# Shaping a minibinder for a bacterial NADAR domain

This site on a bacterial NADAR domain-containing protein poses a problem of mixed chemistry. A ridge of lysine and arginine lies beside serine-bearing loops, aromatic rings and acidic side chains, so a binder must accommodate both signs of charge while replacing the water around any polar group it buries.

Target sequence: MAIYFYSSREKPYGCFSNFSAHGLTLDGVWWPTSEHYFQAQKFVGTPHADQIRQVKLPKDAARLGRQRTRPLRPDWEAVKDDVMRQAVLCKFETHADIQDILLSTGNQDLVENAPGDYYWGCGQNGTGKNMLGKILMEVRERLRAG

Starting binder, 66 residues: KLSPAELEELDEAEDDAWDAFEEEFGSMEGLFRIDDPGEVLKVFSDFGFKSPAYQRWKEVYDRFYA

Backbone model:
């Protein structure tokens, strides 16, 4: 049976959301959520990355991340999966309580129930790529082995 | 290719539309990763989103992409 997750406010799987309040440190820099990190990497090497890190809410980080007047890194489409992998791995390595939740899912499929997101989530009618769910399952296996 | 001013107009209208969308349908955490205006239009259409903010965004969208 697949596990569907969406809102960071849901229990027990809200921690799978990039909006969950589980901060992480990557390359010596602290990020309030994995969403802050993900969105900021779009603009690495510019002041916009730090601006995104400093907003309070992950929805504001996402709002800044979609602004088309900011210079998106030219390789974004090539790196975005690895950026998400790095963020998710670090998040679940950092917080033992959510690591236990992730490991408790055994071998069940994890699906981000995001009806409008065909890349990271399931999209409408379940036809999306579910890349966030796939990355969570990959991180689950890495943590089980390590 | 949109100018910086045109991109700003689209971004501003889109931010207003998303704010109204959240008020009507609740927080949609996964939808904030949708950057392409055509995908935004699909979401608004699929949810039946109809408001003054949607109408203003759609007018801007149609000027640039229709």
């Amino acid at each position: 049976m697949a596990i569907y997750f969406y809102s960071s406010r849901e229990k027990p799987y809200g921690c799978f959301s990039n909006f969950s309040a589980h901060g992480l440190t990557l390359d010596g820099v602290w990020w309030p959520t994995s969403e802050h990190y993900f969105q900021a990497q779009k603009f690495v090497g510019t002041p916009h990355a730090d601006q995104i890190r400093q907003v309070k809410l992950p929805k504001d980080a996402a709002r800044l991340g979609r602004q088309r007047t900011r210079p998106l890194r030219p390789d974004w489409e090539a790196v975005k999966d690895d950026v998400m992998r790095q963020a998710v791995l670090c998040k679940f390595e950092t917080h033992a309580d959510i690591q236990d939740i992730l490991l408790s899912t055994g071998n069940q499929d994890l699906v981000e129930n995001a009806p409008g997101d065909y890349y990271w989530g399931c999209g409408q009618n379940g036809t999306g790529k579910n890349m966030l769910g796939k990355i969570l399952m990959e991180v689950r296996e890495r943590l089980r082995a390590g | 290719k949109l100018s910086p001013a045109e991109l700003e107009e689209l971004d501003e209208a889109e931010d207003d539309a998303w704010d109204a969308f959240e008020e009507e349908f609740g927080s949609m955490e996964g939808l904030f990763r949708i950057d392409d205006p055509g995908e935004v239009l699909k979401v608004f259409s699929d949810f039946g989103f109809k408001s003054p903010a949607y109408q203003r965004w759609k007018e801007v969208y149609d000027r640039f992409y229709a």

Initially, the binder's first helix follows target K59, R63, R66 and R68. The next loop reaches toward target S8, F19 and W120, and the second helix rests near target P115 and G116. All complexes described here are models, and all outcomes are predicted from them rather than measured. Each variant is compared with the template, the best design up to that point.

## E14->D, D19->T, E22->R and D46->E

This variant underperforms the starting design in silico. On the first helix, D14 keeps the salt bridge to target R68 and adds one to R66, but T19 loses target R63. R22 trades a bridge to target K59 for proximity to the like-charged R66. These costs may outweigh a new hydrogen bond from E46 to target Y118.

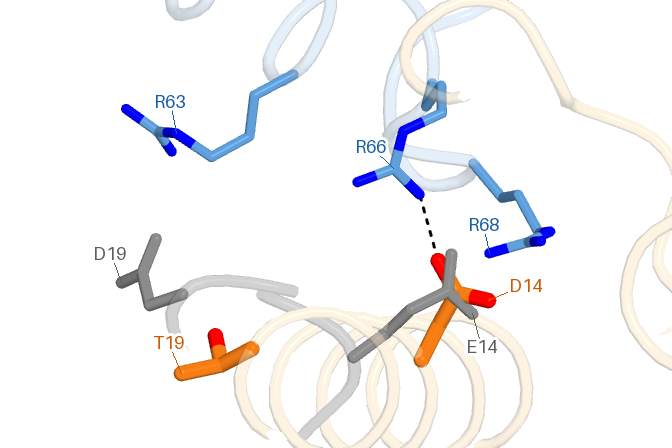
E14->D and D19->T near target R63, R66 and R68, with old side chains gray, new ones orange and target residues blue. Dashes in these pictures mark polar contacts in a single prediction; the text counts only contacts that most of the models share.

## P4->H and V43->S

The calculation favors this pair, which becomes the template. Early in the first helix, H4 rests against target T69, which proline only grazed. In the second, S43 meets target G116 as valine did. The added histidine contact is a plausible cause, although the edits are not separated.

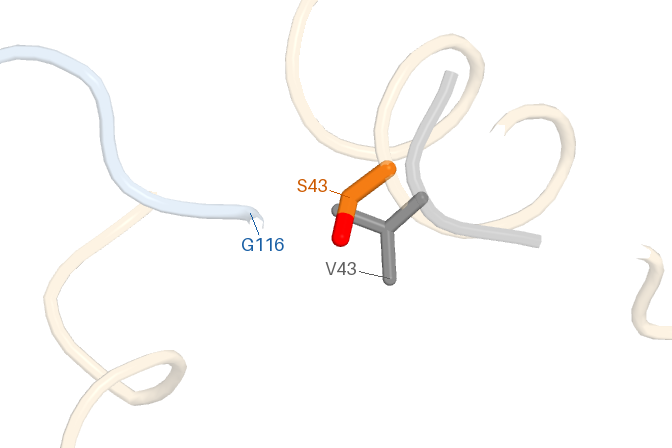
V43->S beside target G116.

## E14->Q, D15->Y, E29->M and D35->S

These edits are predicted to weaken binding greatly. In the template, E14, D15 and D35 pair with basic target residues, while loop residue E29 hydrogen bonds to target S8 and S17. The variant cannot be placed reliably, so its contacts are unknown, but removing four carboxylates probably erodes its match to the site.

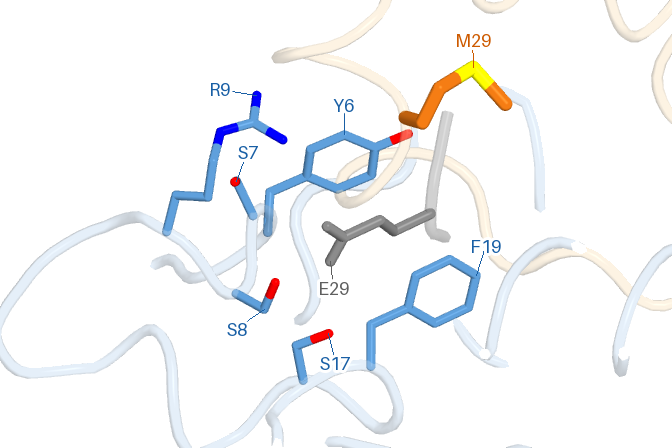
E29->M laid onto the template's pose, near target S7, S8, S17 and F19.

## H4->T, D15->N, M28->W and D36->W

Predicted binding is essentially unchanged, and the template stays. N15 keeps a hydrogen bond to target Q67 but loses the bridges to R63 and R66, and T4 only brushes target T69. The loop tryptophans may compensate, with W28 lying against target Y6 and P115 and W36 hydrogen bonding to target E77.

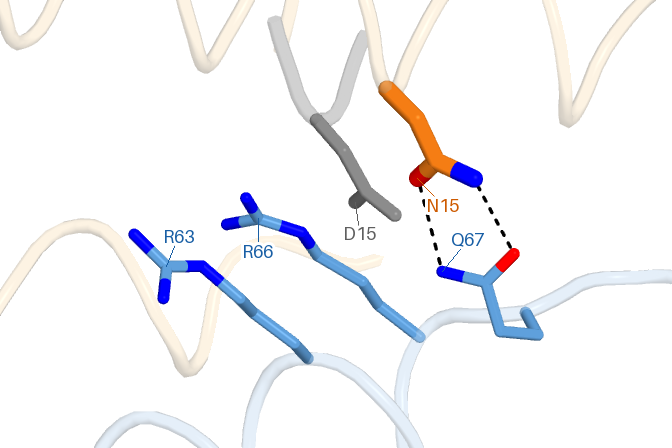
D15->N near target R63, R66 and Q67.

## S27->Q and E29->F

This combination is strongly disfavored by the calculation. Q27 preserves a backbone hydrogen bond to target Y6. F29 also touches Y6, but gives up glutamate's bonds to target S8 and S17 and its fit against F19. A phenyl ring cannot reproduce that polar network, which is the likelier problem.

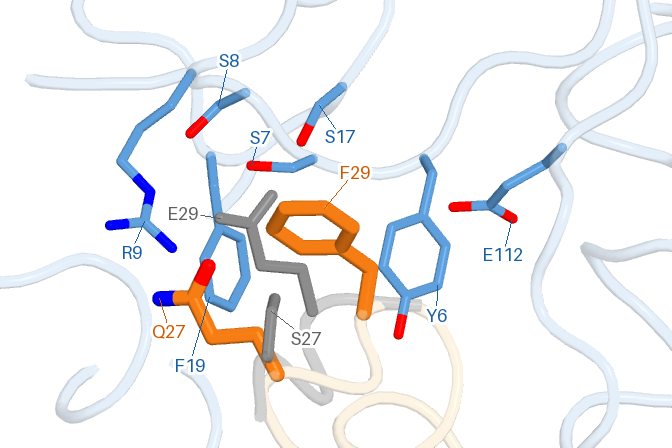
E29->F and S27->Q near target Y6, S8, S17 and F19.

## W18->Y, M28->P, G30->P and L31->P

Weaker binding is predicted for this set. Y18 still lies against target R66, but the loop rearranges. P30 loses glycine's backbone hydrogen bond to target Y6, P31 moves from the target's G116 loop to F19, and binder F32 leaves target F19, K59 and A62. Proline's restricted backbone and missing amide hydrogen may explain the disruption.

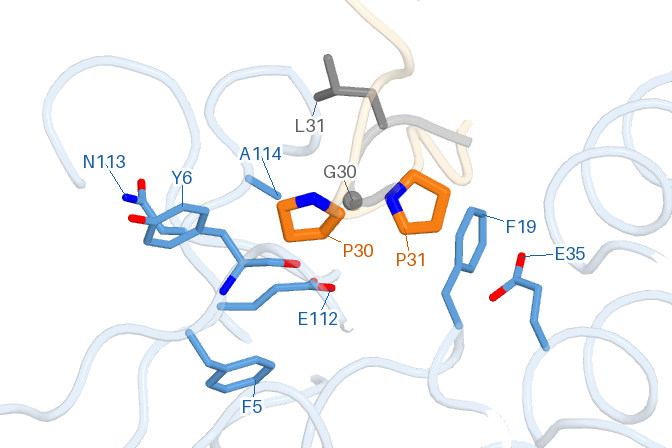
G30->P and L31->P near target Y6, F19 and A114.

## M28->A, D46->L, F47->Y and A66->S

This variant outperforms the template in silico, and all four edits carry forward. In the second helix, L46 settles against target P115 and Q124, where aspartate made only glancing contact. Y47 eases away from target P115, A28 remains peripheral, and S66 has no lasting contact.

Elsewhere, binder F32 exchanges target K59 for R66, binder R33 switches a bridge from target D117 to E35, and binder D15 loses its bridge to target R63. Leucine plausibly suits the nonpolar proline ring, but cannot take sole credit.

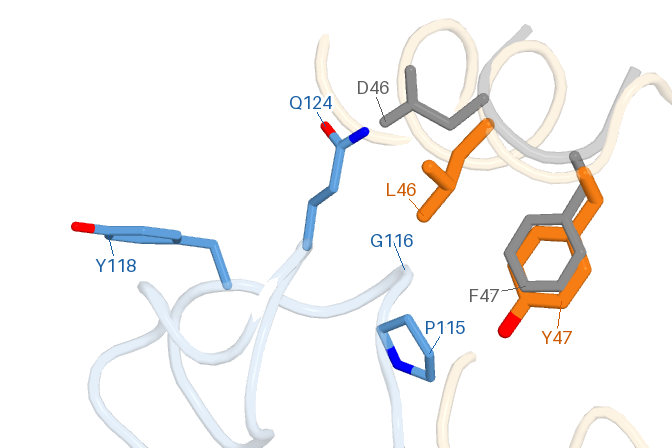
D46->L and F47->Y near target P115, G116, Y118 and Q124.

## E14->R and L46->V

The pair underperforms by a wide margin in silico. V46 retains leucine's partners and adds target G116. R14 loses the bridge to target R68 and, although it hydrogen bonds to the backbone of target R66, brings like charges together. Binder D11 also loses its R68 bridge, suggesting an electrostatic penalty.

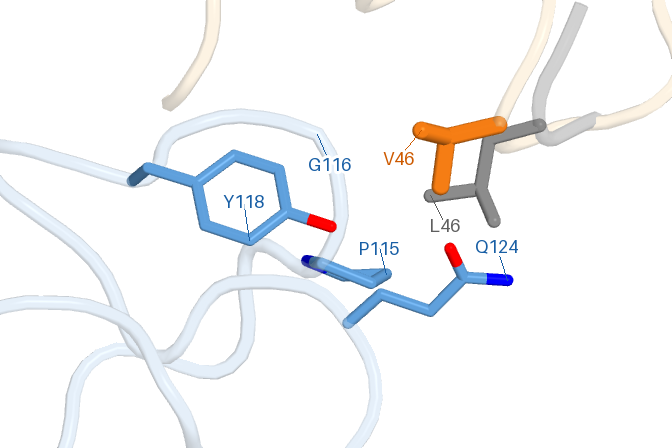
L46->V near target P115, G116 and Q124.

## W18->V, I34->Y, S43->T and Y47->G

A large loss of binding is predicted. V18 and Y34 keep their respective target partners, R66 and D117, while T43 moves from target G116 to Q124 and G47 makes no lasting contact. The damage may be indirect, since binder G30 loses its bond to target Y6 and binder F32 leaves target F19 and A62.

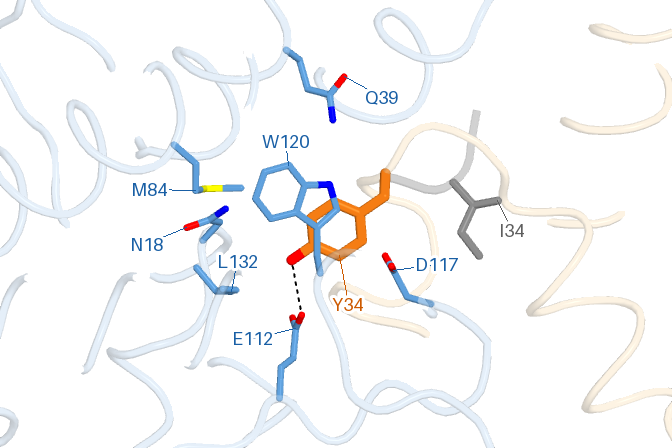
I34->Y near target E112, D117 and W120.

## E29->Q and R33->Y

The calculation strongly disfavors these loop edits. Q29 retains hydrogen bonds to target S8 and S17. Y33 stays against target F38 and W120 and hydrogen bonds to N18 and E35, but forfeits arginine's bridges to target E35 and E112. With so much contact preserved, the missing charge at either position is a reasonable suspect.

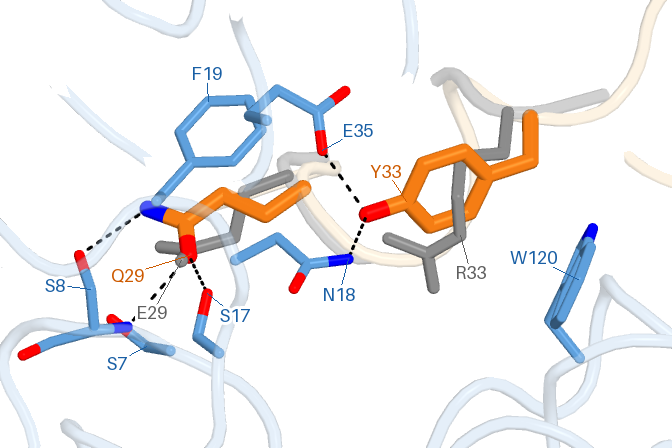
R33->Y and E29->Q near target S8, S17, E35 and W120.

## E14->Y and E22->R

Together, these edits are predicted to weaken binding sharply. They remove the first-helix glutamates that pair with target R68 and K59. No dependable arrangement of the complex emerges, perhaps because a less acidic helix is poorly suited to the basic ridge.

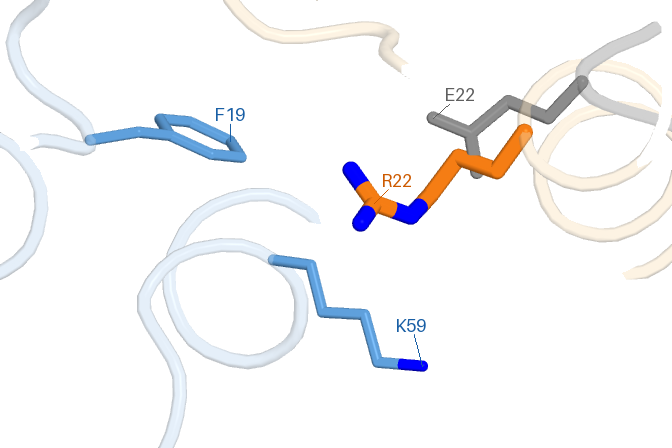
E22->R near target F19 and K59.

## L10->Y and E29->S

In silico, this variant falls far below the template. Y10 leans on target R68 just as leucine did. S29 keeps target F19 and hydrogen bonds to E112, but loses target S8 and S17. Serine is probably too short to stand in for glutamate, and it lacks the charge.

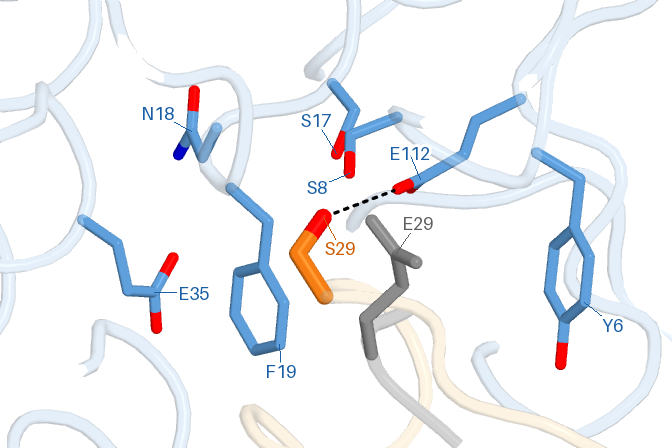
E29->S near target S8, S17, F19 and E112.

## L7->I, S27->N, F32->G and R33->K

This set is disfavored by the calculation. I7 adds contact with target T69, and N27 keeps the backbone bond to target Y6. G32 gains a backbone bond to target Q39 but has no ring to cover F19, A62 and R66. K33 bridges only to target E112, whereas arginine's broader charged group also engages E35. Either loop edit could account for the decline.

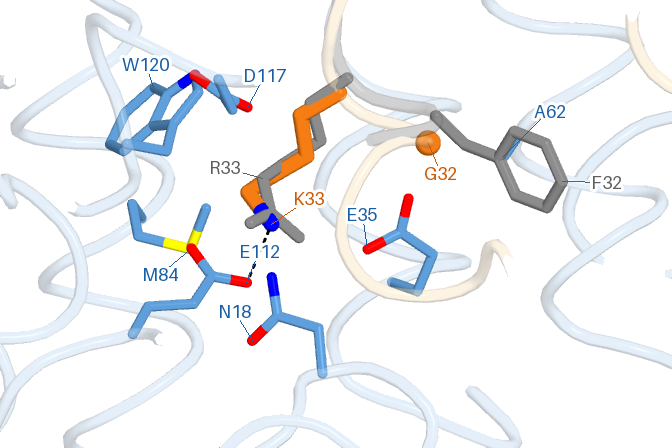
R33->K and F32->G near target E35, A62, E112 and W120.

## A28->I, E29->Q, S43->R and L46->M

Much weaker binding is predicted, and the binder shifts on the target. Q29 holds target S17 and F19 but loses S8, I28 and R43 merely skim the surface, and M46 abandons target P115 and Q124. Binder F32 also leaves target F19 and R66. The losses are too widespread to assign to one edit.

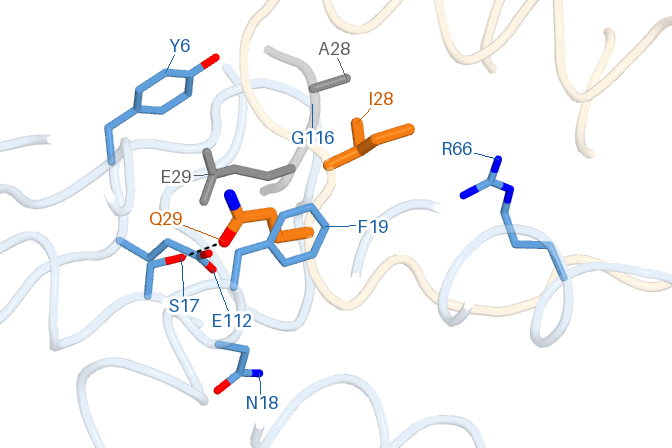
E29->Q and A28->I near target Y6, S17, F19 and G116.

## L31->Y and F32->Y

The two tyrosines underperform severely in silico. Y31 extends from target G116 to Y6, A114 and D117, while Y32 keeps phenylalanine's partners and adds target K59. These richer contacts do not explain the result. The extra bulk may disturb neighbors, as binder W18 leaves target R66 and binder R33 swaps target E35 for D117.

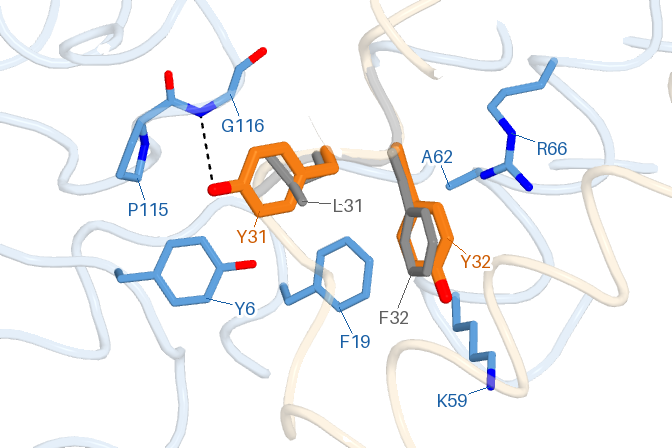
F32->Y and L31->Y near target Y6, F19, A62 and G116.

## S27->T, E29->L, G30->Y and F32->Q

This rewritten loop is heavily disfavored by the calculation, and the binder changes position. T27 and Y30 lose the backbone bonds to target Y6, L29 retains only target F19, and Q32 has no stable partner. Placing a hydrocarbon at the serine-facing position and an amide at the aromatic one appears to invert the chemistry the site prefers.

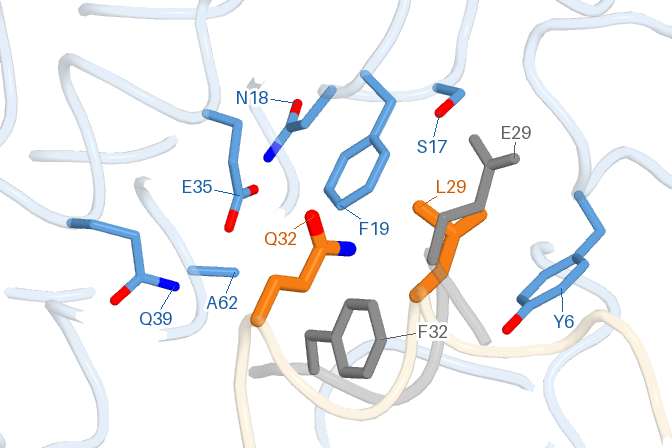
E29->L and F32->Q near target Y6, S17, F19 and A62.

## What the target asks of a binder

The best design carries P4->H, M28->A, V43->S, D46->L, F47->Y and A66->S. It far outperforms the starting binder in silico, and its interface is modeled with confidence.

Final sequence: KLSHAELEELDEAEDDAWDAFEEEFGSAEGLFRIDDPGEVLKSFSLYGFKSPAYQRWKEVYDRFYS

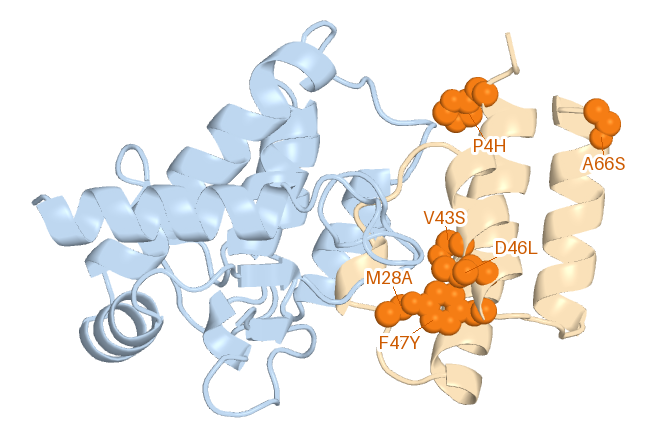
The final complex, with the target pale blue, the binder pale orange and side chains that differ from the start as orange spheres.

Every variant combines edits, so preferences at single positions remain inferences. The predictions favor an acidic first helix, with D11 and E14 facing target R68 and D19 and E22 facing target K59. The charge at binder position 15 appears more negotiable. Gains accompany added packing at the edges, from H4 on target T69 and L46 on target P115 and Q124.

In the binder's loop, the predictions favor glutamate at 29 for target S8 and S17, phenylalanine at 32 for target F19, A62 and R66, and arginine at 33 to pair with target E35 and E112 beside F38 and W120. Every variant that replaces E29 fares far worse, even with glutamine. The calculations argue against positive charges facing the basic ridge, several prolines in the loop, paired tyrosines at 31 and 32, and combinations that pull binder F32 away from target F19.